Designing an antibody Fv against phenylalanyl-tRNA synthetase subunit alpha

The target is phenylalanyl-tRNA synthetase subunit alpha from Sulfolobaceae, possibly a single domain of it: MDRLLEPEIQILLNLSKGKKKRVEIARECNIPYTTLIYLIPKLEAEGLVKEVREGKKIYVELTEKGREKVNEIRSRLLKELGVSQ

The starting Fv, numbered sequentially along each of its VH and VL chains: VH: DVQLQESGPGLVKPSQSLSLTCSVTGYSITRYLVVNWIRQFPGNKLEWMGYILSTGYTKYNPSLKNRVSITRDTSKNQFFLKLNSVTAEDTARYYCTRPAGNSMYWGQGTLVTVSA VL: DIVMTQSQKFMSTSVGDRVSITCKASQNIDSDVAWYQQKPGQSPKLLIYSASFRATGVPDRFTGSGSGTDFTLTINNMKSEDLADYFCQQHSYLTRTFGAGTKLELK

Here is the predicted structure of the unmutated complex.
């Protein structure tokens, strides 16, 4: 499934800054936490993110495929802005 | 204002399938939406059955995945639950729910009785 | 599956009391617990998510605490409208599972 919802794009862009807990992602992306916990499993099933355990804490981080997707998104956005100049 | 309303038959015979509809008003389901199906048995025990994203992505409770399917029809602005091969143990009140605004909104629920 | 155990099925209480309802997970779920309230004849209502965050519109007399496997919902200054069933739910894994519920009753 290649189509991403807008909040899913925001999650991926946010994770490009480093791995984060789900609560941090929700706060930083301004996505209700009760919604976020349904989006992360979809992104993981698509191979774009993974959960990483460090002790008793669980983080979400981009996979290699996820980083490639972020690069694609950023490239498209930069191209659009460059055209307007 | 977004509203959820469950509907379907109140009575289903054993070994048949039950089919339920969650009708959404005030919001196009072609836009971003998450819908769960949750049921409540006699005695008040709650069971999560699965969810669907408005894109069609689904995830099911493994205890039910061979019997349950959740679908949508964007032209009707509706989500559907189908549960196959029902027994009396599937008698419950069935809810559709959606997360929004750091809360969870539930429909009124619809009672389904499985009896010969 | 993660089993959520609410060891008390019934609790007797009085208006004005501090009430604590407990829930134990069969394995570590960090803080990934929600609490639901269900009044007679009504659908469940989300009170607490992520162990300690109140859902929108929930009065501050409801507080949640705990992490790992042991979780508590506390009602301070119990009111008559708080008579209900209370369910814990884990949301740490792809499946969601509920506790069997605790019913609050007046003495």
């Amino acid at each position: 499934m290649d189509r991403l919802l807008e909040p899913e794009i925001q999650i991926l862009l946010n994770l490009s800054k480093g791995k984060k807990k789900r609560v941090e992602i929700a706060r930083e992306c301004n996505i209700p936490y009760t919604t976020l916990i349904y989006l992360i499993p979809k992104l993981e099933a698509e191979g774009l993110v993974k959960e990483v355990r460090e002790g008793k804490k669980i983080y979400v981080e981009l996979t290699e495929k996820g980083r490639e997707k972020v690069n694609e998104i950023r490239s498209r956005l930069l191209k659009e802005l460059g055209v307007s100049q | 204002d977004v509203q959820l309303q469950e509907s379907g038959p109140g009575l289903v015979k054993p070994s048949q399938s039950l089919s339920l509809t969650c009708s959404v008003t005030g919001y196009s389901i072609t836009r971003y939406l998450v819908v769960n199906w949750i049921r409540q048995f006699p005695g008040n025990k709650l069971e999560w059955m699965g969810y669907i994203l408005s894109t069609g992505y689904t995830k099911y409770n493994p205890s039910l995945k061979n019997r349950v399917s959740i679908t949508r029809d964007t032209s009707k602005n509706q989500f559907f639950l189908k549960l196959n091969s029902v027994t009396a143990e599937d008698t419950a009140r069935y809810y559709c729910t959606r997360p929004a605004g750091n809360s969870m909104y539930w429909g009124q629920g619809t009672l389904v009785t499985v009896s010969a | 599956d993660i089993v959520m155990t609410q060891s008390q099925k019934f609790m007797s209480t009085s208006v004005g009391d501090r009430v604590s309802i407990t829930c134990k997970a069969s394995q570590n779920i960090d803080s990934d617990v929600a609490w639901y309230q269900q009044k007679p004849g009504q659908s469940p209502k989300l009170l607490i998510y992520s162990a300690s965050f109140r859902a929108t519109g929930v009065p501050d007399r409801f507080t949640g605490s705990g992490s790992g496997t042991d979780f508590t919902l506390t009602i301070n200054n119990m009111k008559s409208e708080d008579l209900a069933d209370y369910f814990c739910q884990q949301h740490s894994y792809l499946t969601r599972t509920f506790g069997a519920g605790t019913k609050l009753e007046l003495k």

Every structure and binding outcome here is a computed prediction rather than a measurement.

Q: VH Tyr32, in CDR-H1, rests against the target's Leu5, Pro7, Thr35 and Leu39. If we introduce VH Tyr32 to Met, should we expect the binder to improve?

A: No, expect a decline. The candidate cannot be placed reliably, so its contacts are unknown. A flexible methionine may cover this largely nonpolar patch less well than a ring.

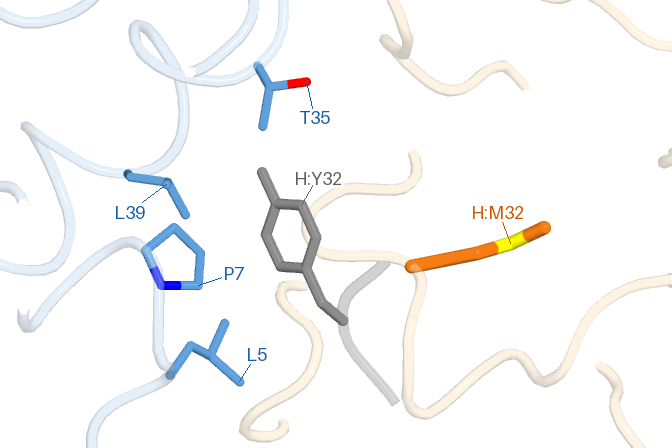
VH Tyr32 to Met, overlaid on the earlier pose near target Leu5, Pro7, Thr35 and Leu39, with the old side chain gray, the new one orange and target residues blue. Each close-up shows one of several predicted models, with close polar atoms joined by dashes; a bond that most other predictions lack is treated as absent in the text.

Q: VL Ser92, in CDR-L3, only grazes the target's Arg22. Is the VL Ser92 to Gly candidate a stronger binder than the best design so far?

A: No, it is predicted to be weaker, and its pose is uncertain. Little direct contact is at stake, so glycine may instead make the loop too flexible.

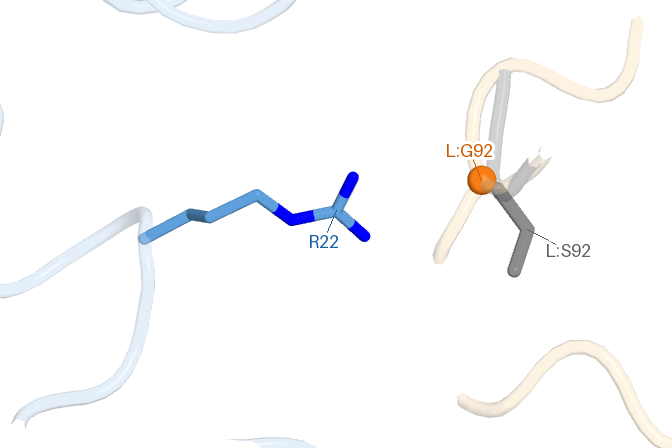
VL Ser92 to Gly, overlaid on the earlier pose beside target Arg22.

Q: In CDR-H2, VH Tyr51 lies against the target's Tyr38 and hydrogen-bonds to its backbone, while VH Tyr57 touches target Lys42 and Ala45. If I introduce VH Tyr51 to Phe and VH Tyr57 to Gln, does binding go down?

A: Yes, predicted binding drops, and no trustworthy pose emerges. Phenylalanine lacks the hydroxyl for that hydrogen bond and glutamine gives up an aromatic surface; either loss could be responsible.

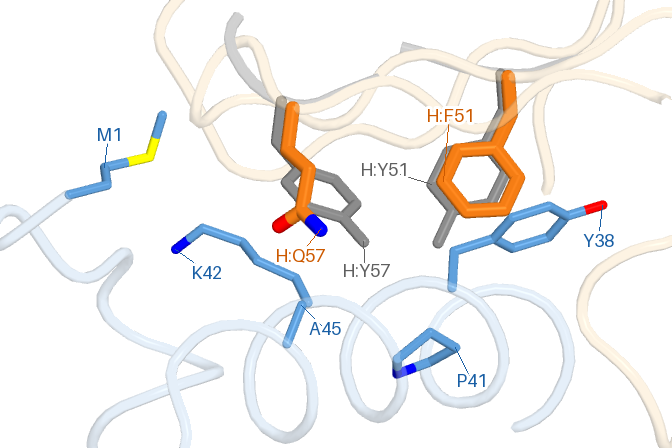
VH Tyr51 to Phe and VH Tyr57 to Gln, overlaid on the earlier pose near target Tyr38, Pro41, Lys42 and Ala45.

Q: VH Ser103, in CDR-H3, hydrogen-bonds through its backbone to the target's Thr34. Does VH Ser103 to Asn damage binding?

A: It doesn't; predicted binding improves, and the edit is carried forward. The backbone bond remains, and neighboring VH Met104 now meets target Tyr38. Asparagine may help indirectly by adjusting the loop's shape.

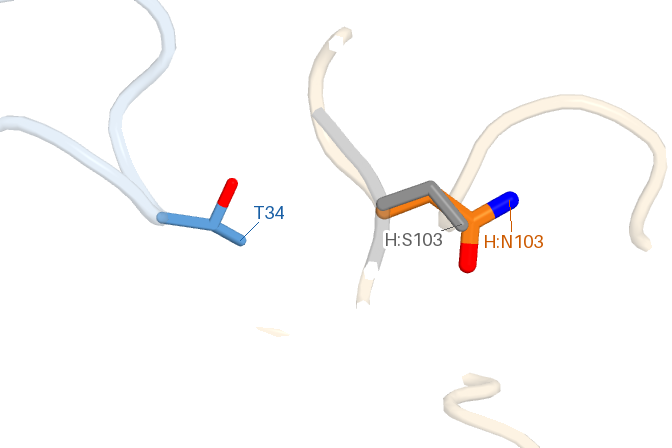
VH Ser103 to Asn beside target Thr34.

Q: VL Tyr93, in CDR-L3, hydrogen-bonds to the target's Arg53. Should we expect an improvement from VL Tyr93 to His?

A: No, a decline is expected. The modelled pose is too doubtful to read, but the shorter histidine may fail to reach the arginine.

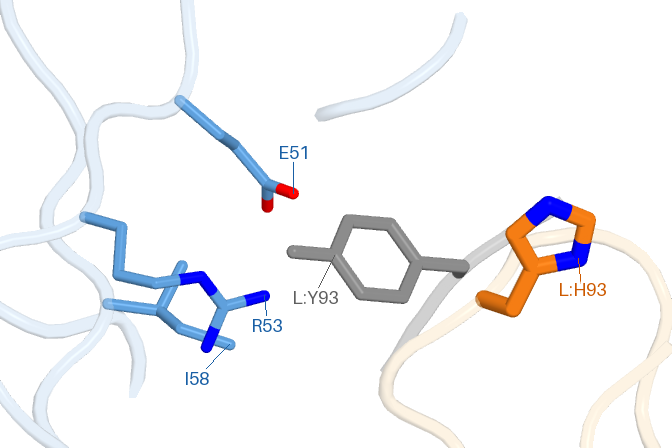
VL Tyr93 to His, overlaid on the earlier pose near target Glu51, Arg53 and Ile58.

Q: VH Val34, in CDR-H1, touches the target's Tyr38, and VH Pro99, in CDR-H3, sits against target Thr34, Thr35 and Tyr38. Do VH Val34 to Met and VH Pro99 to Val together make a stronger binder?

A: No, the prediction is far weaker, with no dependable pose. A longer side chain might crowd target Tyr38, and losing proline might loosen CDR-H3, but this candidate cannot separate the effects.

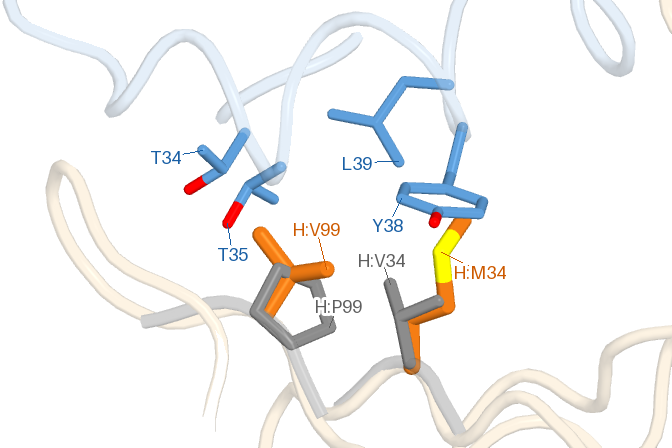
VH Val34 to Met and VH Pro99 to Val, overlaid on the earlier pose near target Thr34, Thr35, Tyr38 and Leu39.

Q: VH Tyr57 now touches the target's Lys42. VL Asp32, in CDR-L1, forms a salt bridge with target Arg22 and a hydrogen bond with target Tyr33. If I introduce VH Tyr57 to Phe and VL Asp32 to Glu, does binding go down?

A: No, it is predicted to go up, and both edits are kept. VH Phe57 contacts target Pro41 and Ala45 as well as Lys42, while VL Glu32 preserves both polar interactions. Closer nonpolar packing or the acid's longer reach could explain the gain.

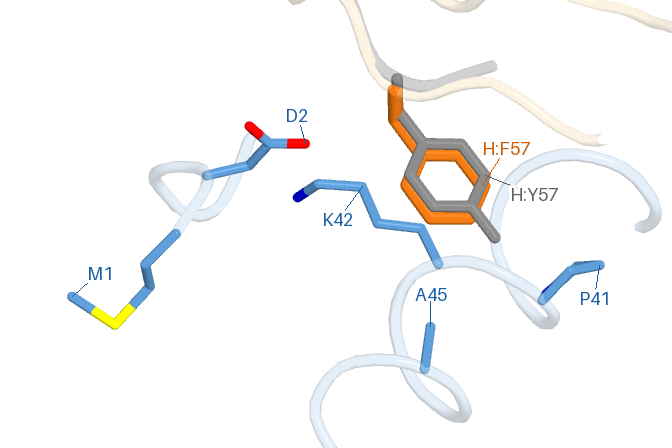
VH Tyr57 to Phe near target Asp2, Pro41, Lys42 and Ala45.

Q: VH Ala100, in CDR-H3, just brushes the target's Thr34 and Thr35. Does VH Ala100 to Pro harm binding?

A: It does; predicted binding suffers. The proline skims only target Thr34. VH Asn102 gains a backbone hydrogen bond to that threonine, but VH Tyr32 loses target Thr35. A second consecutive proline may constrain the loop unfavorably.

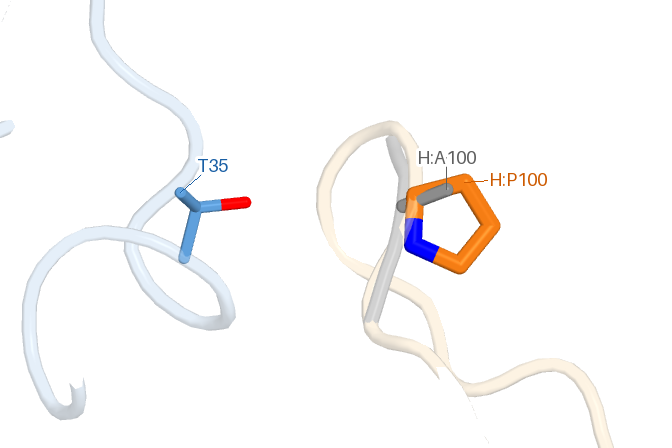
VH Ala100 to Pro beside target Thr35.

Q: VL Tyr49, a framework residue, lies against the target's Tyr33 and Thr34. If we introduce VL Tyr49 to Ser, should we expect the binder to improve?

A: No, expect a large decline. Serine hardly reaches target Thr34 and leaves Tyr33 altogether. VH Asn102 also loses target Pro32, and VL Asn28 loses its hydrogen bond to the backbone of target Lys56. Removing the ring probably leaves a gap and unsettles the wider interface.

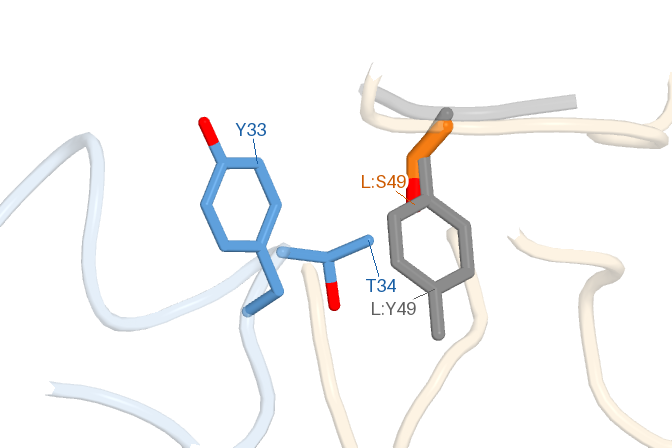
VL Tyr49 to Ser near target Tyr33 and Thr34.

Q: VH Pro99 nestles against the target's Thr34, Thr35 and Tyr38. Is the candidate with VH Pro99 to Met alone stronger than the best design so far?

A: No, it is predicted to be much weaker, and its placement is unreliable. Both candidates lacking this proline fare badly, suggesting that its compact, rigid ring fits the target helix or shapes CDR-H3.

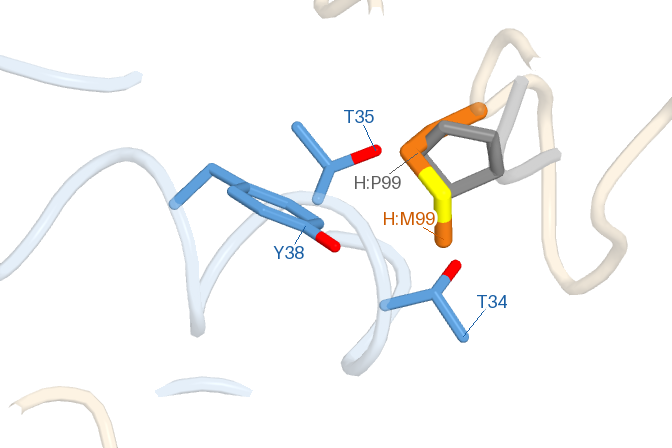
VH Pro99 to Met near target Thr34, Thr35 and Tyr38.

Q: VH Ala100 makes only glancing contact with the target's Thr34 and Thr35. If I introduce VH Ala100 to Glu, does binding go down?

A: No, predicted binding holds about steady, and alanine stays. Glutamate merely grazes target Thr34 and finds no charged partner. The position seems to tolerate a larger side chain better than proline's backbone restraint.

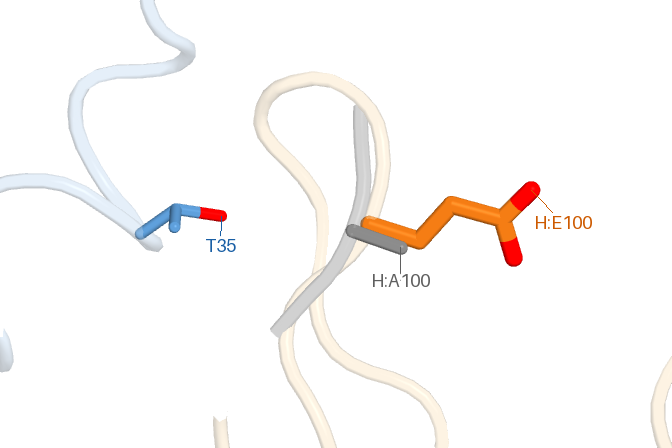
VH Ala100 to Glu beside target Thr35.

Q: VH Val34 sits against the target's Tyr38. Does VH Val34 to Phe damage binding?

A: It does; binding is computed to suffer. The ring reaches target Thr35 and Leu39 as well as Tyr38, but VH Tyr32 loses target Thr35, VH Leu53 loses target Leu39, and VH Phe57 loses target Pro41. The extra bulk appears to displace its neighbors.

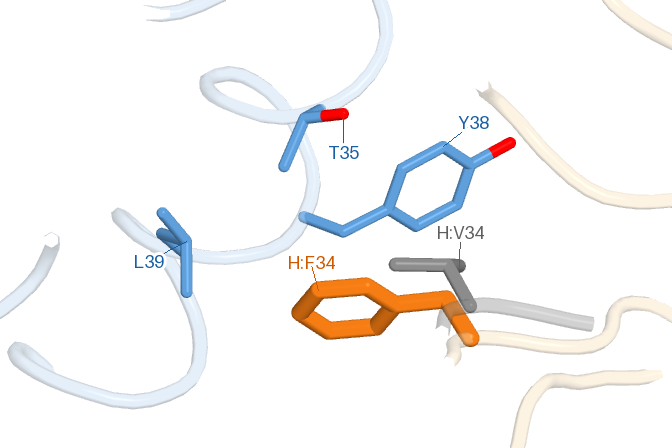
VH Val34 to Phe near target Thr35, Tyr38 and Leu39.

Q: VL Ser50, in CDR-L2, touches the target's Tyr33. Should we expect VL Ser50 to Leu to improve the binder?

A: No, expect no meaningful change, so serine remains. Leucine adds contact with target Val23, but VL Asn28 lets go of target Lys56 and VL Asp30 loses its salt bridge with target Lys21. The gain and losses may cancel.

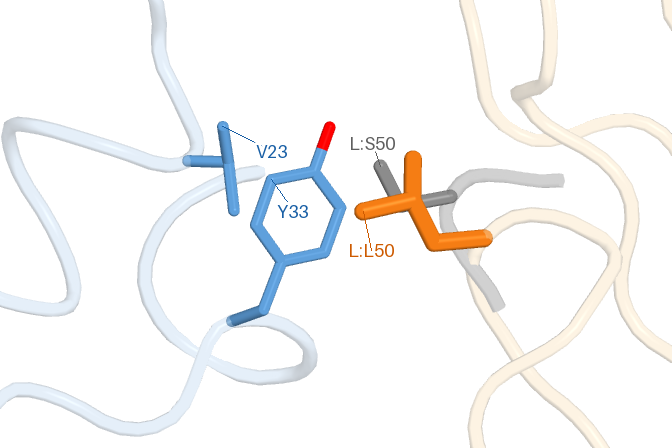
VL Ser50 to Leu near target Val23 and Tyr33.

Q: VL Ser92 has only a faint contact with the target's Arg22. Is the VL Ser92 to Leu candidate stronger than the best design so far?

A: Yes, it is predicted to be stronger, and the edit is kept. Leucine settles against target Ile58, and VL Leu94 gains target Tyr38, although VH Tyr32 loses target Leu5 and Thr35, and VH Leu53 loses target Leu39. Covering the hydrophobic isoleucine, which serine and glycine are too small to do, probably outweighs those losses.

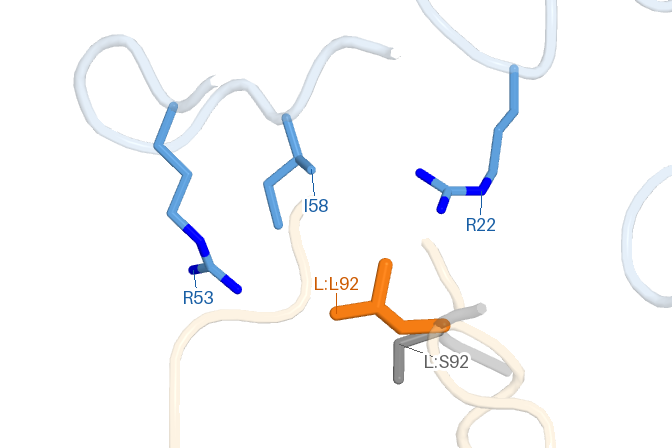
VL Ser92 to Leu near target Arg22, Arg53 and Ile58.

Q: VL Asn28, in CDR-L1, hydrogen-bonds through its backbone to the target's Arg53, and both touches target Lys56 and bonds to its backbone. VL Leu94, in CDR-L3, contacts target Tyr38 and Pro41. If I introduce VL Asn28 to Phe and VL Leu94 to Ile, does binding go down?

A: Yes, predicted binding drops. The phenylalanine lies against target Arg53, Lys56 and Ile58 without the hydrogen bonds, and the isoleucine retains only target Pro41. VL Asp30 loses its hold on target Lys21, Lys57 and Ile58, while VH Tyr32 and VH Phe57 recover some packing. The broken polar network is a plausible cause, though neither edit is tested alone.

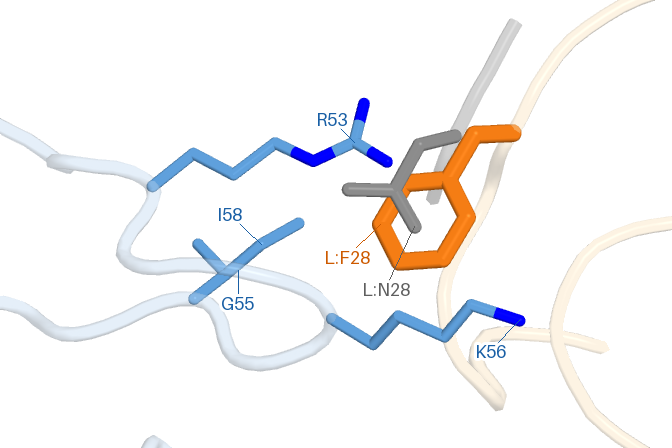
VL Asn28 to Phe near target Arg53, Gly55, Lys56 and Ile58.

Q: VH Val34 contacts the target's Tyr38, and VH Phe57 now rests against target Asp2 and Lys42. Do VH Val34 to Gln and VH Phe57 to Tyr damage binding?

A: They do; predicted binding suffers greatly. The glutamine touches target Thr35 and Tyr38, and the tyrosine keeps only target Lys42. Gains elsewhere, including a restored salt bridge from VL Glu32 to target Arg22, do not compensate. Burying a larger, polar group at VH position 34 may be costly, but the tyrosine could share the blame.

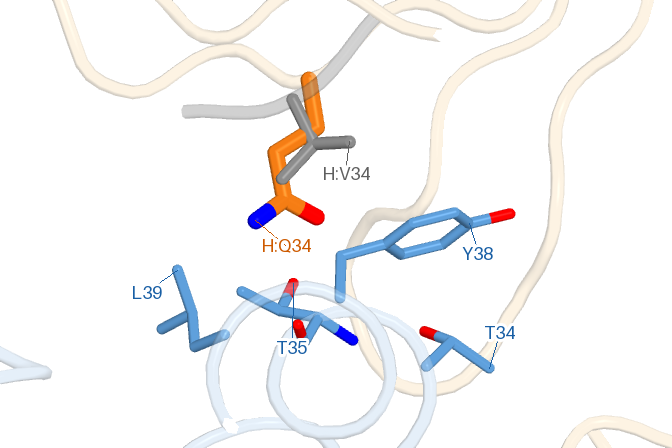
VH Val34 to Gln near target Thr34, Thr35, Tyr38 and Leu39.

The best design overall combines VH Ser103 to Asn, VH Tyr57 to Phe, VL Asp32 to Glu and VL Ser92 to Leu. It has a confidently modelled interface and is predicted to bind far better than the start.

Its sequence: VH: DVQLQESGPGLVKPSQSLSLTCSVTGYSITRYLVVNWIRQFPGNKLEWMGYILSTGFTKYNPSLKNRVSITRDTSKNQFFLKLNSVTAEDTARYYCTRPAGNNMYWGQGTLVTVSA VL: DIVMTQSQKFMSTSVGDRVSITCKASQNIDSEVAWYQQKPGQSPKLLIYSASFRATGVPDRFTGSGSGTDFTLTINNMKSEDLADYFCQQHLYLTRTFGAGTKLELK

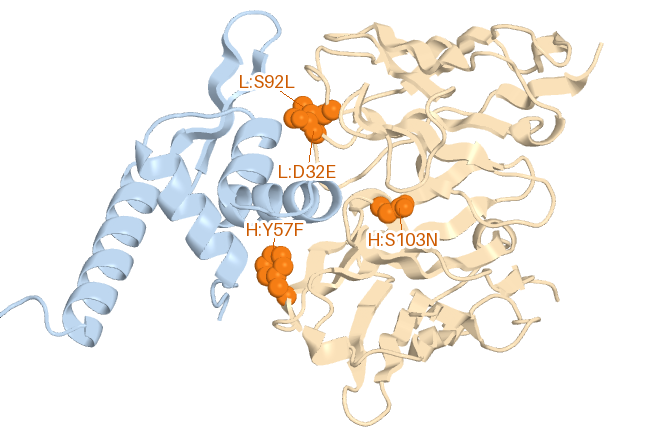
The final complex, with the target pale blue, the binder pale orange and side chains that differ from the start as orange spheres.

Q: What does this target want from a binder?

A: The predictions favor a close fit around the target's helical Tyr33, Thr34 and Tyr38. That means a compact Val at VH 34, Pro at VH 99 and the aromatic Tyr at VL 49, with VH Asn36, VH Tyr51 and VL Arg96 supplying hydrogen bonds around target Tyr38. Asn is favored at VH 103, perhaps for loop shape, and a hydrophobic Leu at VL 92 to cover target Ile58. Phe at VH 57 and Glu at VL 32 are supported as a pair.

Toward the target's basic Lys21, Arg53 and Lys56, the predictions favor keeping the polar contacts of VL Asp30, Tyr93 and Asn28. They argue against enlarging VH Val34, replacing VH Pro99, shrinking VL Tyr49, or placing Met at VH 32, Pro at VH 100 or Gly at VL 92. Added packing is not expected to help when it costs neighboring residues their contacts.